# Mutating a minibinder against DNA polymerase III subunit beta

The surface this binder covers combines the edge of a beta sheet with a patch of aromatic and aliphatic side chains, bordered by charged residues. It belongs to bacterial DNA polymerase III subunit beta, the sliding clamp that holds the polymerase on DNA.

Target sequence: MVNGQITFETESHFLSTRLISGEYPQYQTLFPKDYSHLASFKRDEVVGAIERVAVMSDDRTHLIKLHFEADMVQISANTPDVGRAQEEVSIGLEGETIDVAVNVRYLTDVLQRLGVDEVKLEMTGPLKPLIIKGIGDENYKYLLMPVQAK

Starting binder, 71 residues: GDENTATITVYKDGGAYVMRLVDDDEELRMEAIADADAENAEETLAAFFEFFLRYAAERKPKKVNVEIELN

Every structure here is a prediction, and every verdict on binding is computed from those structures, with nothing measured.

At the start, the binder's third strand pairs with the target's sheet through backbone hydrogen bonds to Lys141 and Leu143. The binder's helix lays Phe48 and Phe51 on the neighboring hydrophobic surface. Each variant mutates the template, meaning the best binder so far.

## Isoleucine in place of Glu31

Isoleucine at position 31 is predicted to destabilize the complex severely. In the template, this third-strand glutamate forms a salt bridge with target Arg113, hydrogen-bonds to target Tyr140 and rests against target Tyr142. Isoleucine can make neither polar contact, which may be why the variant has no reliable placement.

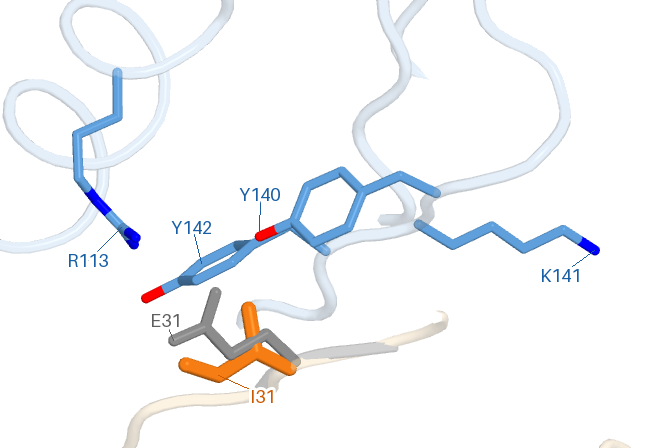
Isoleucine (orange) in place of Glu31 (gray), overlaid on the template's pose, with target Arg113, Tyr140, Lys141 and Tyr142 in blue. Here and below, any dashes link polar atoms that lie close in one sampled model; the discussion ignores those that don't recur across predictions.

## Asparagine in place of Arg29, methionine in place of Val64

Together, these mutations are predicted to be strongly destabilizing. Binder Arg29 touches target Asn139 and pairs its backbone with target Lys141, while Val64, on the fourth strand, has no consistent target contact. The variant's binding mode is uncertain, and the two effects cannot be separated.

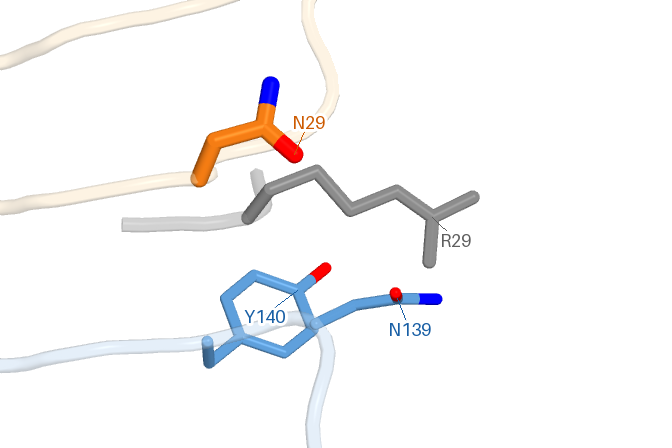
Asparagine in place of Arg29, with target Asn139 and Tyr140.

## Glutamine in place of Glu31

Glutamine also brings a large predicted destabilization, leaving no dependable pose. It keeps glutamate's approximate size and can hydrogen-bond, but has no charge. Taken with isoleucine, this suggests that the salt bridge to target Arg113 is what position 31 most needs.

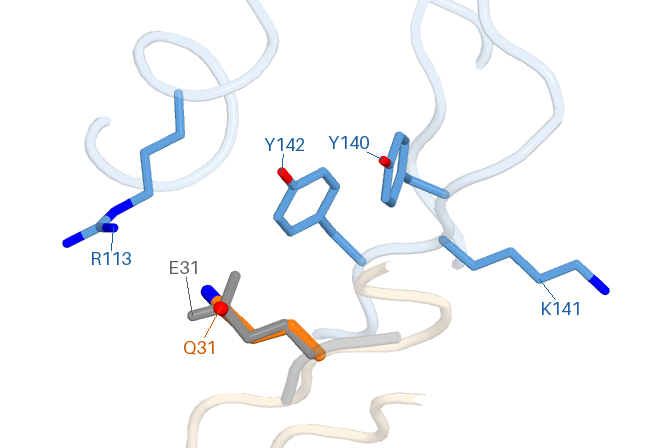
Glutamine in place of Glu31, with target Arg113, Tyr140, Lys141 and Tyr142.

## Histidine in place of Arg29

Histidine leaves predicted stability about the same, so the template stays. The binder shifts but keeps its backbone bond to target Lys141. Where arginine leans on target Asn139, histidine hydrogen-bonds to that residue's backbone, apparently an even trade.

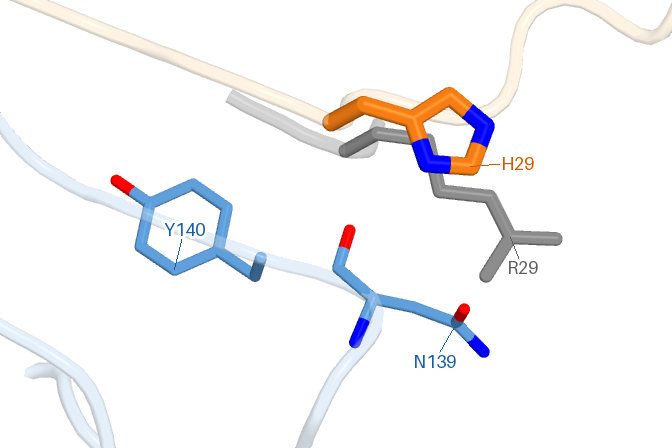
Histidine in place of Arg29, with target Asn139 and Tyr140.

## Valine in place of Ala34

This third-strand mutation is predicted to stabilize the complex greatly, and the variant becomes the template. Neither side chain steadily touches the target. The pose shifts, however: binder Glu43 meets target Gln26, binder Ala47 meets target Gln26 and Tyr27, and binder Phe51 leaves target Pro129. Beta-branched valine suits strands, so it may act indirectly by changing how the binder's strand and helix sit together.

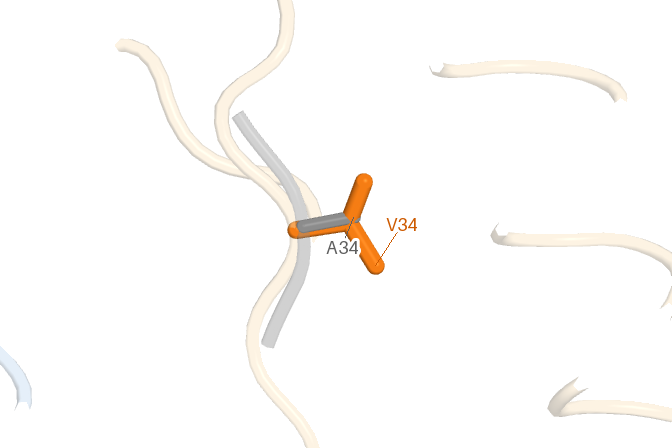
Valine in place of Ala34, with the old binder overlaid on the new pose and no target residue close enough to draw.

## Glutamate in place of Ala16, alanine in place of Thr44

The pair is predicted to destabilize the complex sharply. In the template, second-strand Ala16 touches target Tyr106, and helical Thr44 touches target Met145. The variant cannot be placed with confidence. A charge beside the aromatic ring, reduced packing against the methionine, or both could be responsible.

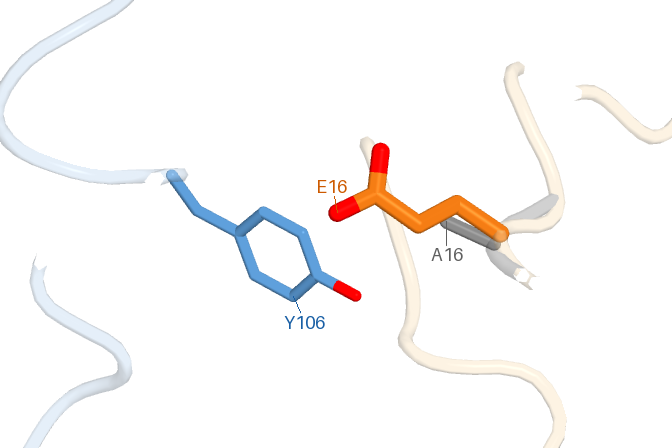
Glutamate in place of Ala16, overlaid on the template's pose, with target Tyr106.

## Leucine in place of Phe48

Leucine here is predicted to be highly destabilizing. The template's phenylalanine reaches from the helix to target Phe31, Pro129, Leu143 and Met145. Leucine is hydrophobic too, but probably too small to span that patch, and no clear pose emerges.

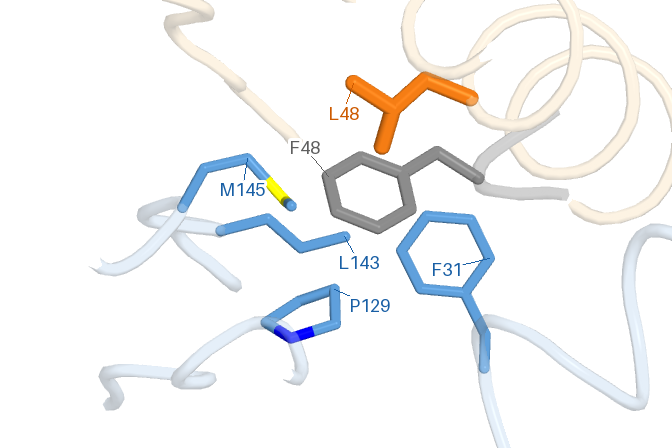
Leucine in place of Phe48, with target Phe31, Pro129, Leu143 and Met145.

## Methionine in place of Phe48

Methionine is likewise predicted to destabilize the complex by a wide margin. Although longer and more flexible than leucine, it also leaves the binder's position unresolved. The patch around target Leu143 seems to prefer a broad, flat ring.

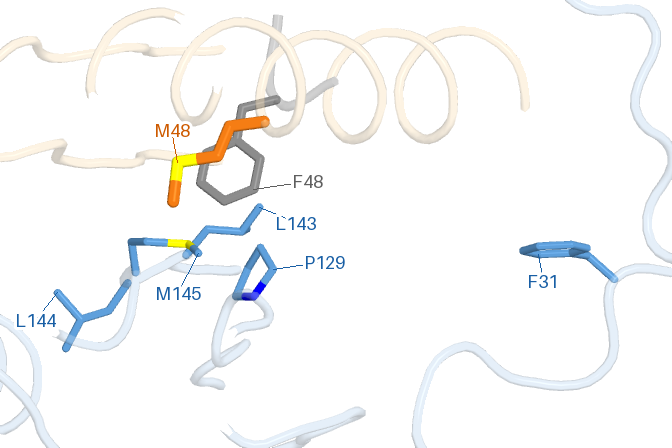
Methionine in place of Phe48, with target Phe31, Pro129, Leu143, Leu144 and Met145.

## Proline in place of Leu45

The prediction for proline is a severely destabilized complex with no trustworthy pose. Leu45 makes no steady target contact, but lies in the binder's helix between Thr44 and Phe48, which do. Proline lacks the amide hydrogen that helical bonding requires, so it probably distorts their support.

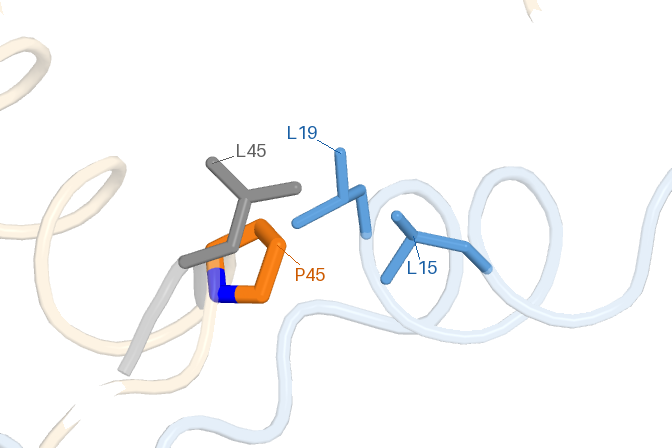
Proline in place of Leu45, overlaid on the template's pose, with target Leu15 and Leu19.

## Leucine in place of Phe51

Leucine at position 51 is predicted to destabilize the complex heavily. The template's ring lies against target Tyr27, Phe31 and Leu143, and without it the binding arrangement is uncertain. Lost packing between aromatic rings is a likely cause.

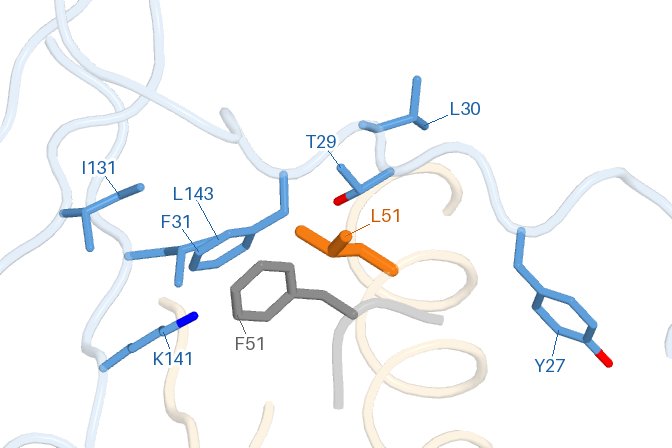
Leucine in place of Phe51, with target residues including Tyr27, Phe31, Ile131 and Leu143.

## Glutamine in place of Arg29

A large predicted destabilization follows from glutamine at position 29. Arginine's contact with target Asn139 and backbone bond to target Lys141 give way to an undefined pose. Glutamine could in principle make both, and mostly neutral histidine is tolerated in the earlier template, so neither contacts nor charge clearly explain this.

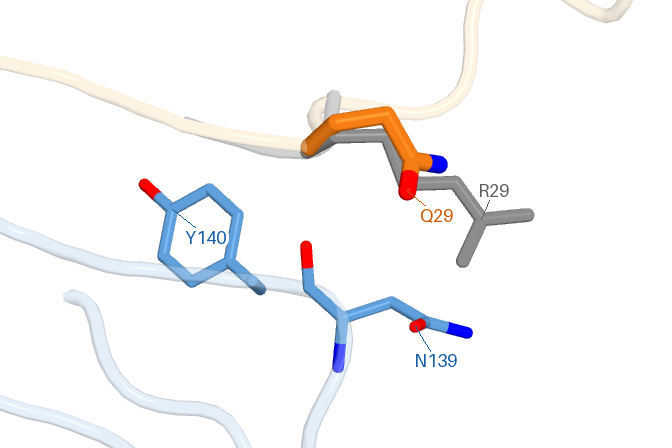
Glutamine in place of Arg29, with target Asn139 and Tyr140.

## Valine in place of Ala47

Valine at this helix position is predicted to be strongly destabilizing. Alanine touches target Gln26 and Tyr27, whereas valine holds no steady contact. Binder Glu43 and Phe51 also lose those two residues, respectively, although binder Tyr55 reaches target Lys141. Valine may fit poorly here and loosen the contact between the two proteins' helices.

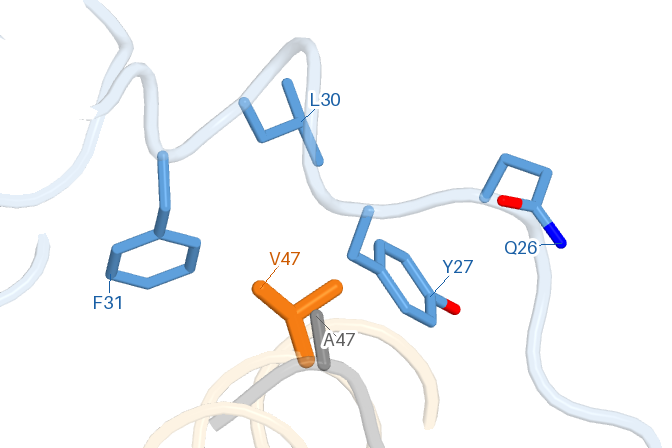
Valine in place of Ala47, with target Gln26, Tyr27, Leu30 and Phe31.

## Proline in place of Ile33

Proline in the third strand is predicted to stabilize the complex and joins Val34 in the template. It keeps isoleucine's packing against target Tyr106 and Tyr142 while giving up a backbone hydrogen bond to target Leu143. The contacts alone do not explain the gain. Perhaps proline's ring stiffens the backbone in a shape that suits the two tyrosines.

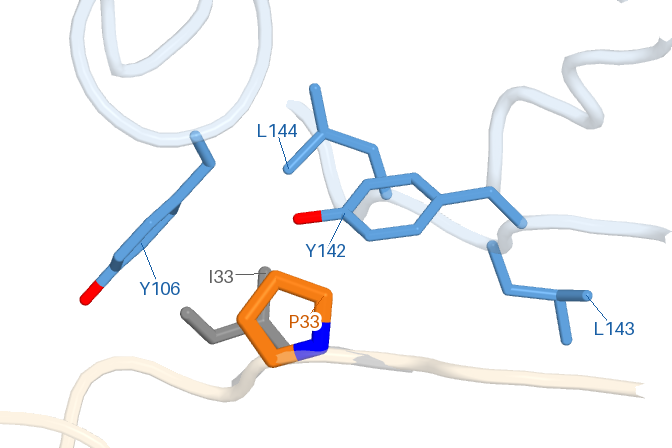
Proline in place of Ile33, with target Tyr106, Tyr142, Leu143 and Leu144.

## Tyrosine in place of Phe51, glutamate in place of Tyr55

These helix mutations are together predicted to stabilize the complex, and both carry forward. Tyr51 keeps the ring contacts with target Tyr27, Phe31 and Leu143, loses target Ile131, and adds a hydrogen bond to target Lys141. Glu55 replaces packing on that lysine with a salt bridge.

Elsewhere, binder Arg59 gains a hydrogen bond to target Asn139 as binder Arg29 stops touching it, and binder Met30 leaves target Leu143. Giving the lysine polar partners plausibly helps, but neither mutation can be credited alone.

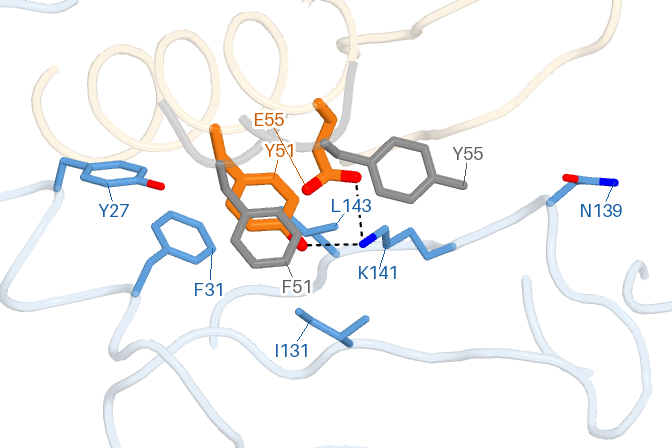
Tyrosine in place of Phe51 and glutamate in place of Tyr55, with target Tyr27, Phe31, Ile131, Asn139, Lys141 and Leu143.

## Arginine in place of Glu43

This charge reversal in the helix is predicted to destabilize the complex. Glutamate rests on target Gln26, whereas arginine touches target Met145 and hydrogen-bonds to the backbone of target Leu127 and Pro146. The binder shifts and gains contacts through Arg29 and Asp35, but its Ala16, Leu28 and Ala32 lose target Tyr106, Tyr140 and Leu143, respectively. The new bonds apparently do not repay the lost packing.

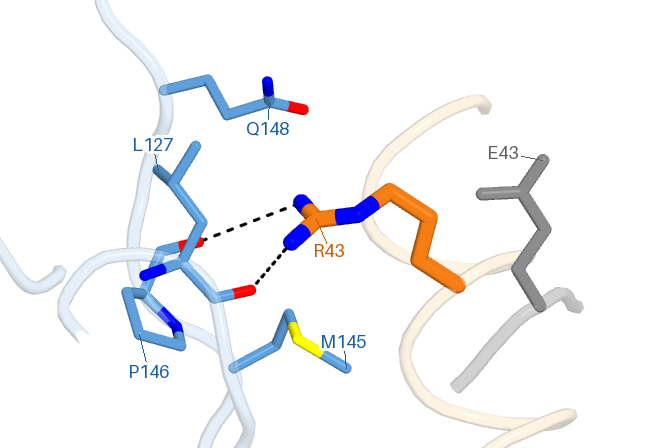
Arginine in place of Glu43, with the old binder overlaid on the new pose, beside target Leu127, Met145, Pro146 and Gln148.

## Arginine in place of Glu43, leucine in place of Phe48

This combination is also predicted to be destabilizing. Arg43 finds no steady partner, and Leu48 keeps target Phe31 but loses target Pro129 and Leu143. In the shifted pose, binder Arg29 gains contacts, including a salt bridge to target Asp137, while binder Leu28, Glu50 and Arg59 each give one up. The thinner packing fits a preference for a ring at position 48, though this variant does not isolate it.

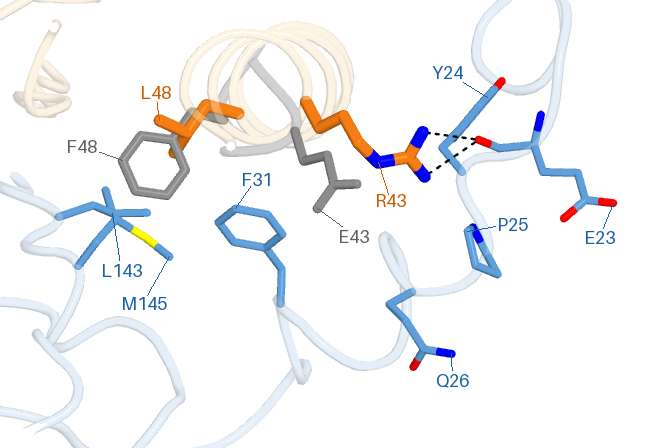
Leucine in place of Phe48 and arginine in place of Glu43, with target residues including Gln26, Phe31, Leu143 and Met145.

## Isoleucine in place of Ala47

Predicted stability is essentially unchanged with isoleucine, and the template keeps alanine. The pose shifts, taking position 47 from target Gln26 to target Pro129 and Met145. Neighbors trade partners too, with binder Tyr51 leaving target Tyr27 and gaining Pro129. Size alone therefore seems not to explain valine's result, although the templates differ.

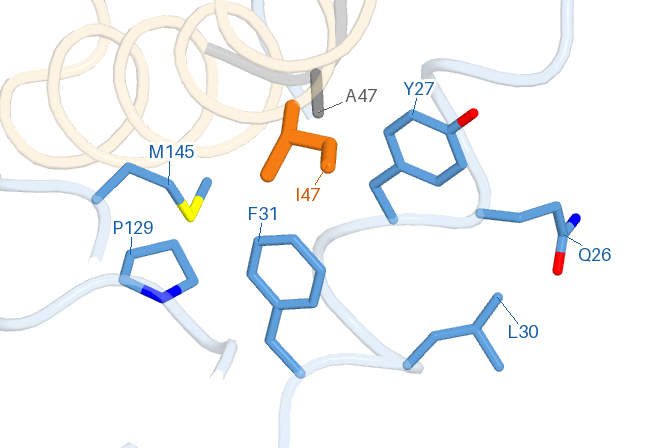
Isoleucine in place of Ala47, with target Gln26, Tyr27, Leu30, Phe31, Pro129 and Met145.

## Phenylalanine in place of Val22

This mutation is predicted neither to stabilize nor to destabilize the complex appreciably, and it is not kept. Neither side chain at this second-strand position steadily contacts the target, which probably explains the tolerance.

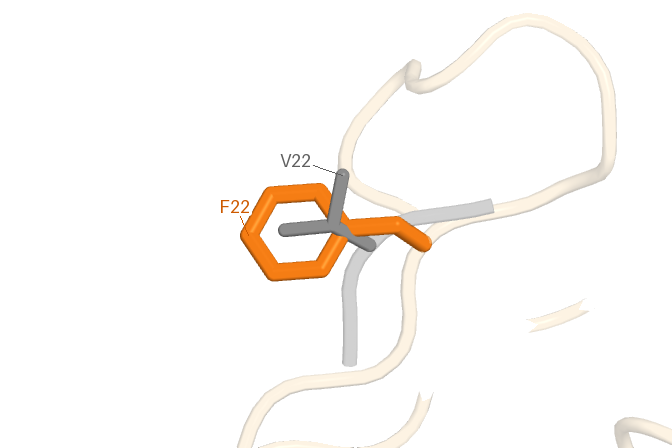
Phenylalanine in place of Val22, with no target residue close enough to draw.

## Leucine in place of Ala16

Leucine at position 16 is predicted to destabilize the complex. It touches target Tyr106 just as alanine does. Binder Ala46 gains target Tyr24, but binder Arg59 loses its hydrogen bond to target Asn139. The extra bulk may disturb the fit elsewhere without finding a new partner of its own.

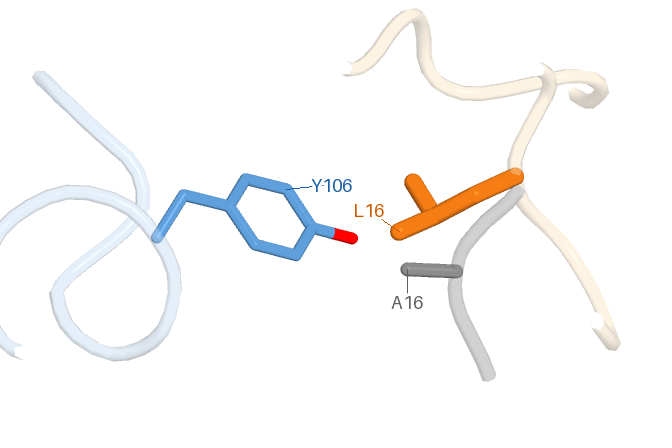
Leucine in place of Ala16, with target Tyr106.

## The final design and what the target wants

The best design is the variant that adds Tyr51 and Glu55 to Val34 and Pro33. Its complex is predicted to be far more stable than the starting one, with a confidently modelled interface.

Final sequence: GDENTATITVYKDGGAYVMRLVDDDEELRMEAPVDADAENAEETLAAFFEYFLREAAERKPKKVNVEIELN

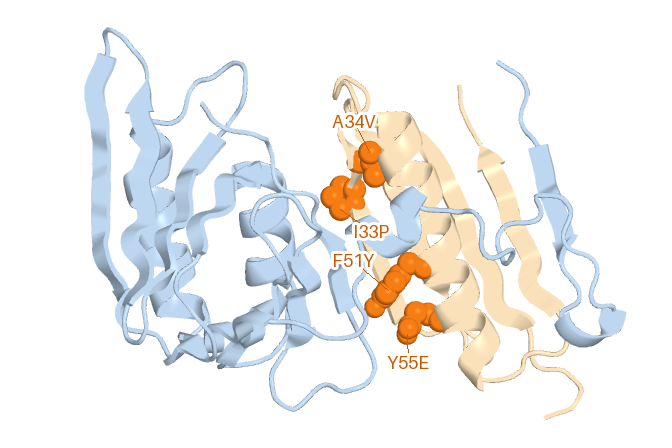
The final complex, with the target pale blue, the binder pale orange and side chains that differ from the start as orange spheres.

The predictions favor a binder strand paired with the backbone of target Lys141 and Leu143, carrying a negative charge at position 31 for target Arg113. Along that strand, they favor proline at 33 against target Tyr106 and Tyr142, and valine at 34, which gives the largest gain without a steady contact of its own. Position 29 accepts arginine or, in the starting design, histidine, but fares badly with glutamine.

On the binder's helix, the predictions favor aromatic rings at 48 and 51 over target Phe31 and Leu143, with Tyr51 and Glu55 together engaging target Lys141. They argue against neutralizing binder Glu31, replacing either ring with an aliphatic chain, or placing proline at 45, valine at 47, arginine at 43 or leucine at 16. New contacts seem most useful when the strand pairing and aromatic packing stay in place.